# Changing an antibody Fv against a Moraxellaceae Clp R domain-containing protein

The target was a Clp R domain-containing protein from Moraxellaceae, or possibly one domain of it: MLSRHLEVSLRLAMTLARQKSHEYLTVEHLLLALLENTHAANTLTACNANISALRTELEAYINKHTPTVDADTDQSPQPTQSFDRILQRAIFHVQSIGGGRLVEGSDILVSMFSEHDTYAVYLLKNKVLAVLS

The starting Fv, with each chain numbered sequentially: VH: DVQLQESGPSLVKPSQTLSLTCSVTGDSLTFLPWSWIRKFPGNRLEYMGYVDHRGRTFYNPSLKSRISITRDTSKNQYYLDLNSVTTEDTATYYCANDQGDYWGQGTLVTVSA VL: DIVLTQSPATLSVTPGNSVSLSCRASQSVGKNLHWYQQKSHESPRLLIKFANQLESGIPSRFSGSGSGTDFTLSINSVETEDFGMYFCQQDYTQLDTFGGGTKLEIK

Co-folded model of the target and the binder:
């Protein structure tokens, strides 16, 4: 269902959130983790994205704006509704194609664009396409 | 294309509440945190705080007892209320997204008797 | 609070010459240091993000460098339109802070 590389990316997103004691696992954590995924990174580079600049912007936003929990809690970061919708939409899309194809990081990126009201998508639309002005 | 416009009174009396509105037009951008910044006479800039897309706020501790930042997503508007003003609150007030990409033109508010 | 100290307070320059503006943070802000220009009667304008990333539409004569506590904005071959105030800003913490500014004026 999910490719091995995508599973690694999802675990990385969770690790990033846990290391900072973040209350939520957000779309921004997901995009940050996908910058290390070959299929997702190649897609972004083909769209003229500056991966280094994206990483810096995402890290700054996540660090400043993601709520944290007290250090003595055992609770894992909770996926946001947007995070869950992205995954389910990508899975359903790939399943509808058939043929046993696995969900890749690029499928997650495509699904992510339907979450119009996220900083991740704002950054992709405005910083990826900013040079075209 | 995104445009920000501050509006509100230009003169406020001491002890009153300063109330400003930031109107955002063009793209909605309701998912961005929005902040208020003020510039005092003498060119000192002070960050006042932000409200995020879920209505969560952060306030400069120096203002925490007097400040309220709120939003109305349906109107794409952001509000600043500063209670119990003094002449030291005379400044040009700006709204901006918290990342600094978009700024309003600023509005001068004078606090005097 | 992280205090940003800008120097010099005023910098007089003849157009065509190059200048460097300094911003020092009271503790490390990593690369979370940004530069703004503000001309008379205008809003601040973002020039440089994250110490060295030139914003779209900003002339290439502007550049930034540094990390941690010491940061520099450089303007190569100053033009008359560059005169005004320059501020550094950190957003490493939730409480953003600004430097006191450097006024760039014609010599």
């Amino acid at each position: 269902m999910l490719s091995r590389h995508l599973e690694v990316s999802l675990r990385l997103a969770m690790t990033l959130a846990r290391q900072k004691s973040h209350e939520y696992l957000t779309v921004e954590h997901l995009l940050l983790a996908l910058l290390e995924n070959t299929h997702a990174a190649n897609t972004l580079t083909a769209c003229n994205a500056n991966i280094s600049a994206l990483r810096t912007e995402l890290e700054a936003y996540i660090n400043k704006h993601t709520p944290t929990v007290d250090a003595d809690t055992d609770q894992s970061p909770q996926p946001t509704q947007s995070f869950d919708r992205i995954l389910q939409r990508a899975i359903f899309h790939v399943q509808s194609i058939g043929g046993g194809r696995l969900v890749e990081g690029s499928d997650i990126l495509v699904s992510m664009f339907s979450e119009h009201d996220t900083y991740a998508v704002y950054l992709l639309k405005n910083k990826v396409l900013a040079v075209l002005s | 294309d995104v445009q920000l416009q501050e509006s509100g009174p230009s003169l406020v009396k001491p002890s009153q509440t300063l109330s400003l509105t930031c109107s955002v037009t063009g793209d909605s951008l309701t998912f961005l945190p929005w902040s208020w910044i003020r510039k005092f006479p003498g060119n000192r800039l002070e960050y006042m705080g932000y409200v995020d897309h879920r209505g969560r706020t952060f306030y400069n501790p120096s203002l925490k007892s007097r400040i309220s930042i709120t939003r109305d997503t349906s109107k794409n508007q952001y509000y600043l209320d500063l209670n119990s003003v003094t002449t030291e609150d005379t400044a040009t007030y700006y709204c901006a997204n918290d990342q600094g990409d978009y700024w309003g033109q600023g509005t001068l508010v004078t606090v005097s008797a | 609070d992280i205090v940003l100290t800008q120097s010099p307070a005023t910098l007089s320059v003849t157009p065509g010459n190059s200048v460097s503006l300094s911003c020092r943070a009271s503790q490390s802000v990593g690369k979370n240091l940004h530069w703004y220009q503000q001309k008379s009667h205008e809003s601040p304008r973002l020039l440089i993000k994250f110490a060295n990333q030139l914003e779209s539409g900003i002339p290439s004569r502007f550049s930034g460098s540094g990390s941690g506590t010491d940061f520099t904005l450089s303007i190569n071959s100053v033009e008359t339109e560059d005169f005004g105030m320059y501020f550094c800003q950190q957003d490493y913490t939730q409480l953003d802070t600004f430097g006191g500014g450097t006024k760039l004026e014609i010599k």

All structures and effects on binding were predicted by computer, and none was measured.

1. The first step combined heavy Y50K, R56K and Y102F. In the starting design, heavy Y50 lay against target H65, heavy R56 against target P67, and heavy Y102 against target Y122. The changes were predicted to impair binding severely and were dropped. The variant could not be placed reliably on the target. Losing the aromatic ring beside target H65 may have mattered, but its effect could not be separated from the other two changes.

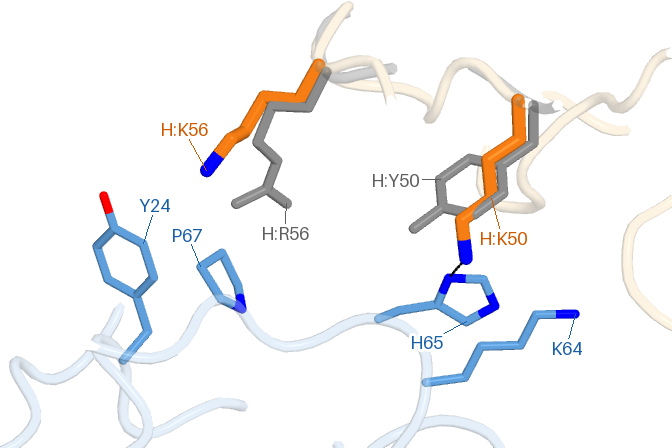
Heavy Y50K and R56K near target Y24, K64, H65 and P67, with old side chains in gray, new ones in orange and target residues in blue. These views use one predicted model apiece and draw its polar contacts as dashes; the text follows the consensus of the predictions, so the two can differ.

2. Heavy S28A removed a hydroxyl from CDR-H1, where the serine had no consistent contact with the target. The variant came out ahead in the prediction and became the best design so far. The alanine made no lasting contact either. Elsewhere, heavy Y102 gained a hydrogen bond to target Y122, while heavy L32 lost its contact with that ring. Any benefit was probably indirect, perhaps a shift in how the loop sat.

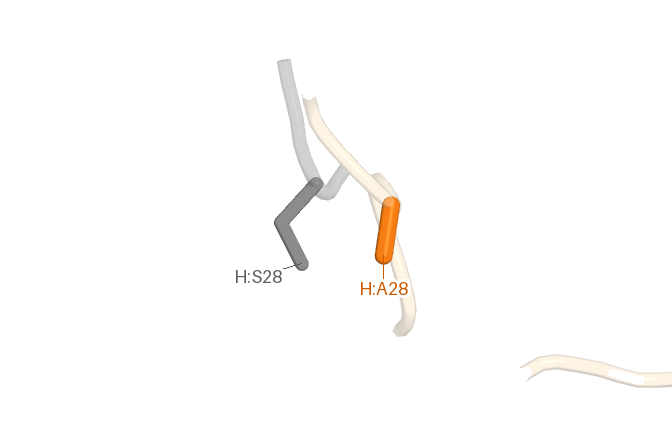
Heavy S28A, with no target residue near enough to be drawn.

3. This step paired heavy F31Q with light E55D. Heavy F31 rested against target D117, T118, Y119 and Y122, and light E55 sat near another negative charge, target E57. The pair was predicted to improve binding and was carried forward. Heavy Q31 still touched target Y122 and formed a hydrogen bond to the backbone of target H116, while the shorter light D55 stayed clear of the target. Heavy T30 now touched and hydrogen-bonded to target D117, and heavy L32 returned to target Y122. Heavy L29 lost contact with target Y122, and light Q53 loosened from target A53. A polar amide may have suited this target loop better than a phenyl ring, and reduced charge repulsion may also have helped.

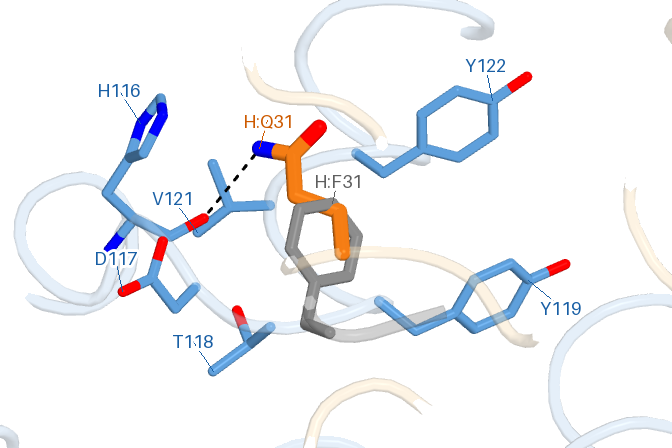
Heavy F31Q beside target H116, D117, T118, Y119, V121 and Y122.

4. Heavy Q99I changed a CDR-H3 glutamine that only grazed target Y61 and Y119. In the prediction it came out far behind the best design so far, and the glutamine stayed. No dependable bound arrangement emerged. Although a hydrophobic residue can pack well against tyrosines, isoleucine branches close to the backbone and has no polar tip, so it may have fitted this part of the loop poorly.

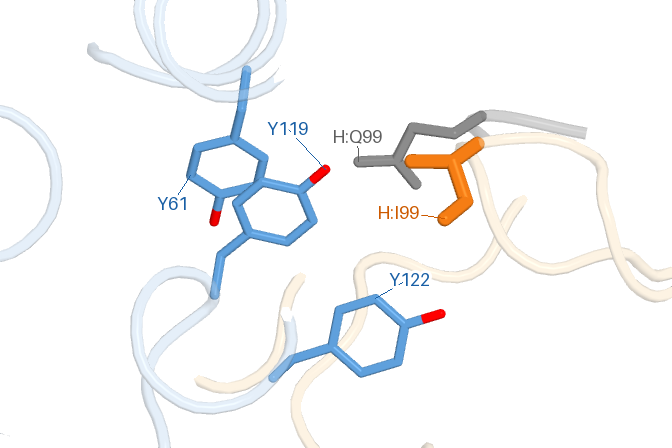
Heavy Q99I with target Y61, Y119 and Y122.

5. Heavy Y50H and Y102F were tried with light D96G. Heavy Y50 touched target H65, heavy Y102 both touched and hydrogen-bonded to target Y122, and light D96 formed a salt bridge with target K64. Binding was predicted to be greatly impaired, and none of the changes was kept. The modelled complex was too uncertain to show new contacts. Glycine could not keep the salt bridge, phenylalanine lacked the tyrosine hydroxyl, and histidine offered a smaller ring; any of these could have contributed.

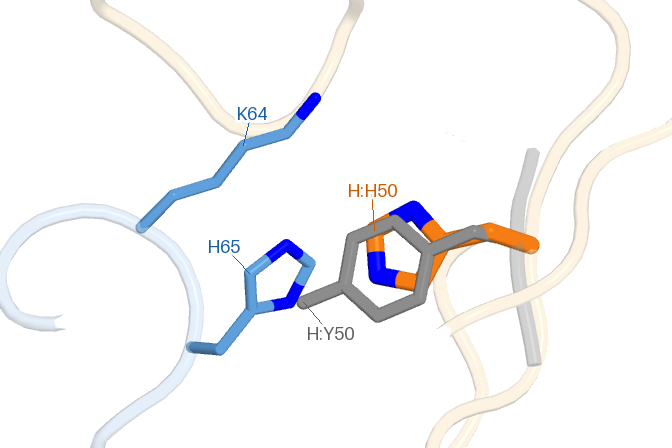
Heavy Y50H next to target K64 and H65.

6. Next came heavy Q31Y, heavy H53E and light D96W. Heavy Q31 hydrogen-bonded to the backbone of target H116, heavy H53 hydrogen-bonded to target Y61, and light D96 paired with target K64. The prediction put this variant far behind, so it was set aside. It had no well-defined position on the target. Disturbing these polar interactions while adding bulky rings was a plausible cause, though no single change could be blamed.

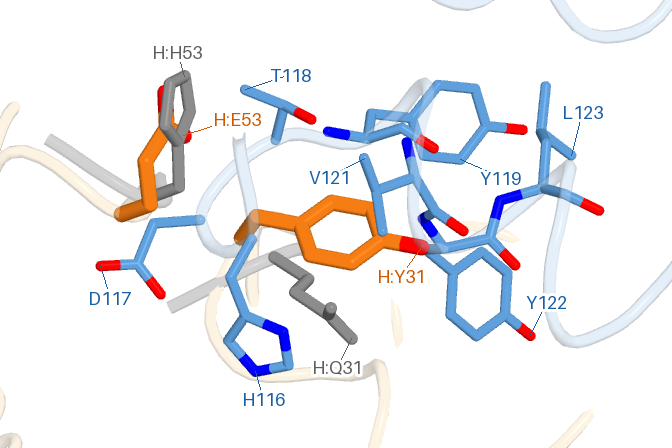
Heavy Q31Y and H53E, overlaid on the earlier design's pose, with target H116, D117, T118, Y119, V121, Y122 and L123.

7. Heavy Y50A and D98E altered two residues that lay against target H65. Heavy D98 also hydrogen-bonded to that histidine and made a salt bridge with target K64. Together the changes were predicted to impair binding sharply, and both were discarded. The variant did not settle into a trustworthy complex. Alanine removed the ring, and glutamate, despite keeping the charge, may have carried it too far out for the original geometry.

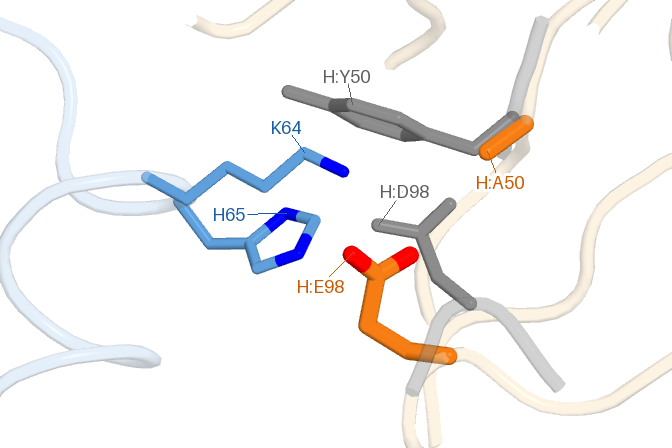
Heavy D98E and Y50A, overlaid on the earlier design's pose, with target K64 and H65.

8. This step introduced heavy D101E with light K31N and Q53R. Heavy D101 formed a salt bridge with target K127, light K31 had no regular partner, and light Q53 brushed target A53 and T56. The combination came out ahead in the prediction and became the best design so far. Heavy E101 kept the salt bridge and added a hydrogen bond to target Y122, although it also approached the negative charge of target E57. Light R53 hydrogen-bonded to target S52 and lay against target A53, while light N31 just reached target T56. The longer glutamate and arginine probably spanned gaps more easily, but the gain belonged to the three changes as a group.

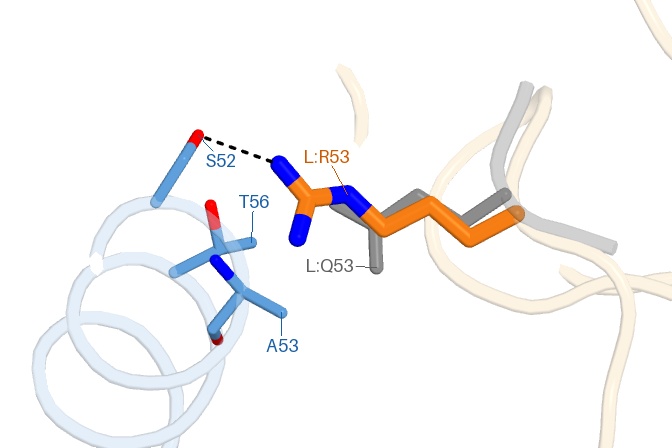
Light Q53R beside target S52, A53 and T56.

9. Heavy T30S and P33G were made together in CDR-H1. The threonine touched and hydrogen-bonded to target D117, and the proline sat against target Y61 and H65. A large impairment of binding was predicted, and the pair was not retained. With no reliable placement, the new contacts were unknown. Both changes trimmed packing surface, and replacing rigid proline with flexible glycine may also have loosened the loop.

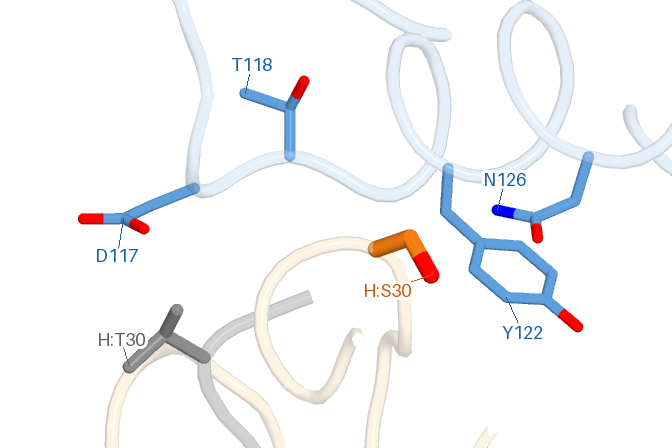
Heavy T30S, overlaid on the earlier design's pose, with target D117, T118, Y122 and N126.

10. Heavy L29F, T30R and R54D followed. Of the three old residues, only heavy T30 consistently met the target, through packing and a hydrogen bond at target D117. The set was predicted to improve binding, and all three changes were carried forward. Heavy R30 lay against target D117 and formed a salt bridge with it, whereas heavy F29 and D54 made no steady contact. Heavy A28 now reached target Y122, and heavy Q31 added contacts with target D117 and T118. The new charge pair was the most direct explanation, though the other changes may have helped to position the loops.

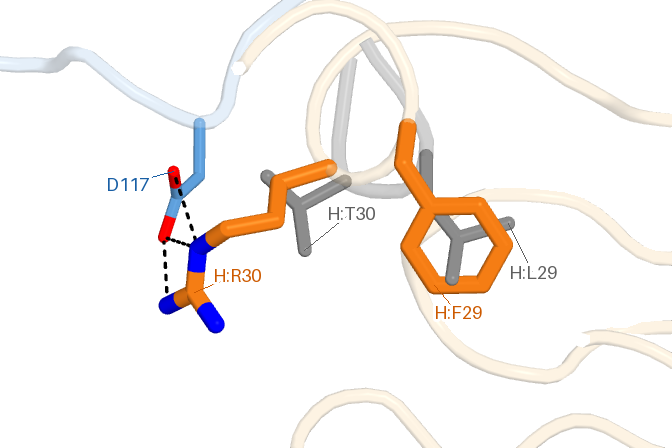
Heavy T30R and L29F with target D117.

11. Heavy Q99Y put an aromatic ring where the glutamine lightly touched target Y61 and Y119. It came out behind in the prediction and was dropped. The tyrosine nevertheless packed against both target rings and hydrogen-bonded to target H65, so the contacts did not explain the result. Taken with heavy Q99I, this suggested that the position suited a flexible polar side chain better than a bulky or branched, more hydrophobic one.

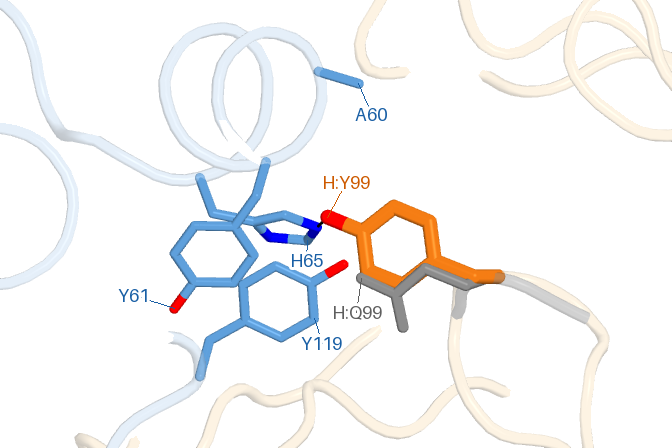
Heavy Q99Y among target A60, Y61, H65 and Y119.

12. Heavy P33G was now made alone, removing the proline that lay against target Y61 and H65. The change was predicted to impair binding, so the proline remained. Glycine made no stable contact. Hydrogen bonds from heavy Y50 to target H65 and from heavy H53 to the backbone of target D117 disappeared. Heavy H53 bonded to target Y61 instead, and heavy Q99 settled against target Y119. Proline probably supplied both packing and loop shape. The setback was smaller than in step 9, but the parent designs differed, so the gap could not be assigned to heavy T30S.

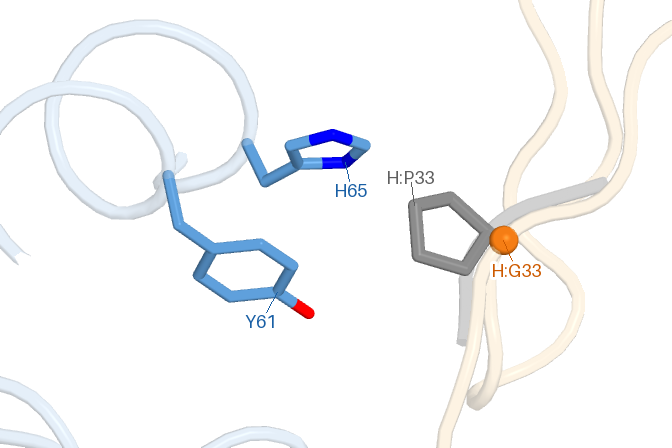
Heavy P33G beside target Y61 and H65.

13. Heavy D52R reversed the charge of a CDR-H2 residue that skimmed target H65. Predicted binding was essentially unchanged, and the aspartate was retained. The arginine formed a hydrogen bond to the backbone of target H65. That bond brought no evident advantage, perhaps because holding a long, flexible side chain in place offset its value.

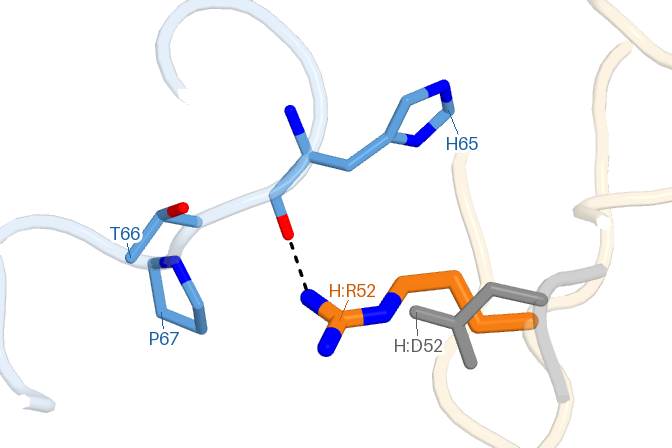
Heavy D52R near target H65, T66 and P67.

14. Light K49E reversed a framework charge. The lysine made a salt bridge with target E57 but also sat near the positive target K127. The variant came out about level in the prediction, leaving the best design so far in place. Glutamate lost the salt bridge and exchanged repulsion from target K127 for repulsion from target E57. With opposite target charges nearby, either sign may have been a compromise.

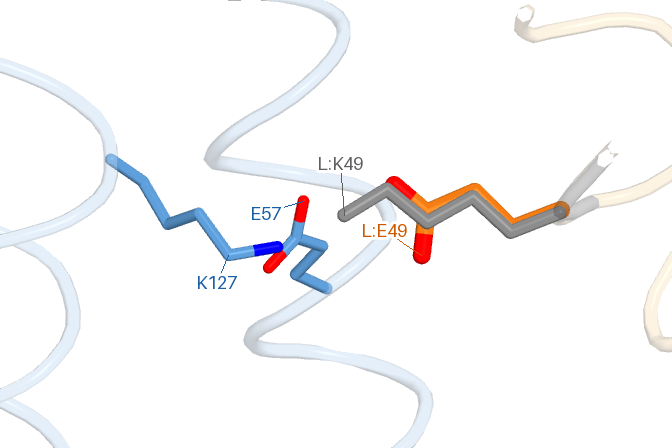
Light K49E with target E57 and K127.

15. Heavy R30A was combined with light F50Y and Q94D. Heavy R30 had its salt bridge to target D117, light F50 covered target T56, E57 and A60, and light Q94 hydrogen-bonded to the backbone of target K64. The prediction placed the combination behind, and it was not kept. Heavy A30 still touched target D117 without the charge pairing, and light D94 only grazed target K64. Light Y50 preserved the packing and added a hydrogen bond to target E57. Heavy Y50 gained contact with target K64 but lost its hydrogen bond to target H65, and heavy H53 lost its bond to the backbone of target D117. The lost polar interactions probably outweighed the additions, leaving the value of light F50Y alone unknown.

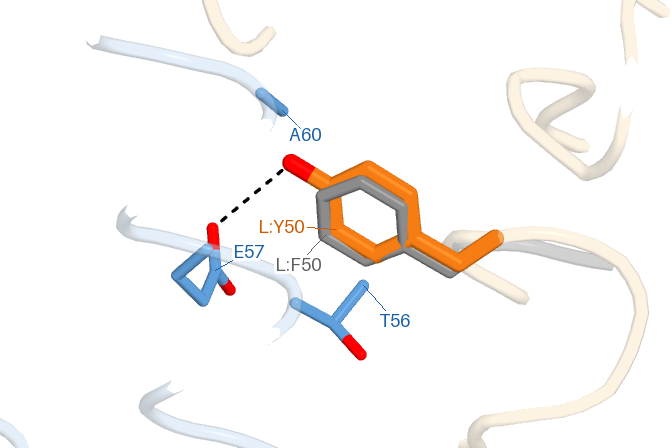
Light F50Y against target T56, E57 and A60.

16. Heavy Y50Q replaced the tyrosine that lay against target H65 and hydrogen-bonded to it. This change was predicted to impair binding and was discarded. Glutamine made only glancing contact with target K64 and H65. Heavy D98 lost its packing against target H65, and heavy H53 its bond to the backbone of target D117, although heavy Q99 gained a hydrogen bond to target Y119. The tyrosine ring apparently supported this patch in a way glutamine could not, consistent with the combinations that had put lysine, histidine or alanine here.

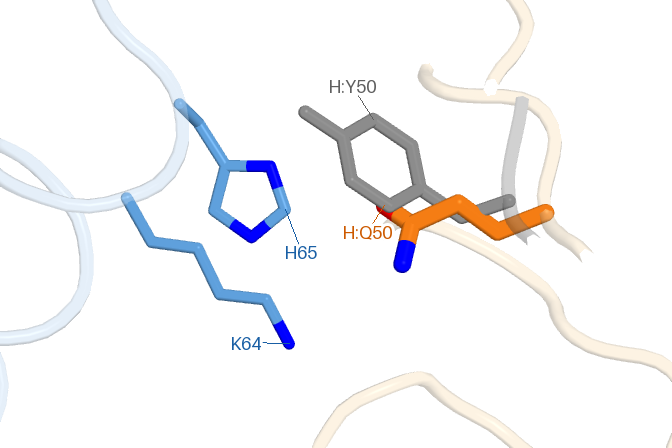
Heavy Y50Q beside target K64 and H65.

The best design overall was the one from step 10. It carried heavy S28A, L29F, T30R, F31Q, R54D and D101E, with light K31N, Q53R and E55D. It came out far ahead of the start in the prediction, and its interface was modelled with confidence.

Its sequence was: VH: DVQLQESGPSLVKPSQTLSLTCSVTGDAFRQLPWSWIRKFPGNRLEYMGYVDHDGRTFYNPSLKSRISITRDTSKNQYYLDLNSVTTEDTATYYCANDQGEYWGQGTLVTVSA VL: DIVLTQSPATLSVTPGNSVSLSCRASQSVGNNLHWYQQKSHESPRLLIKFANRLDSGIPSRFSGSGSGTDFTLSINSVETEDFGMYFCQQDYTQLDTFGGGTKLEIK

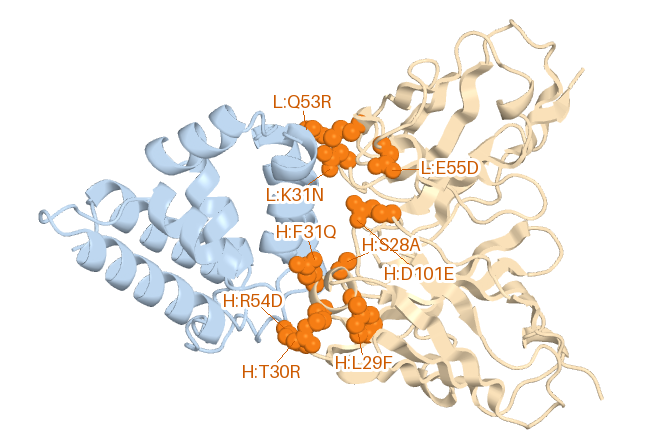
The whole final complex, with the target in pale blue, the binder in pale orange and side chains that differ from the start as orange spheres.

Around target Y61, K64 and H65, the predictions favored keeping the original residues. Single changes supported proline at heavy 33, tyrosine at heavy 50 and glutamine at heavy 99. Aspartates at heavy 98 and light 96 paired with target K64, and light Q94 bonded to its backbone. Every variant that altered these three fell behind, although always with other changes present.

Along target H116 to Y122, the favored designs offered a positive arginine at heavy 30 for target D117 and a glutamine at heavy 31 for the target backbone. Heavy A28, L32 and Y102 packed around target Y122, and an acidic heavy E101 reached both that tyrosine and target K127. Aromatic light F50 and long light R53 covered the target helix from A53 to A60. The evidence for most of these positions came from modelled contacts and grouped changes.

The predictions argued against removing the ring at heavy 50, putting glycine at heavy 33, or filling heavy 99 with isoleucine or tyrosine. Charge reversals at heavy 52 and light 49 offered no clear gain. Overall, they favored an intact fit around target K64 and H65, with well-matched polar and charged side chains added on either side.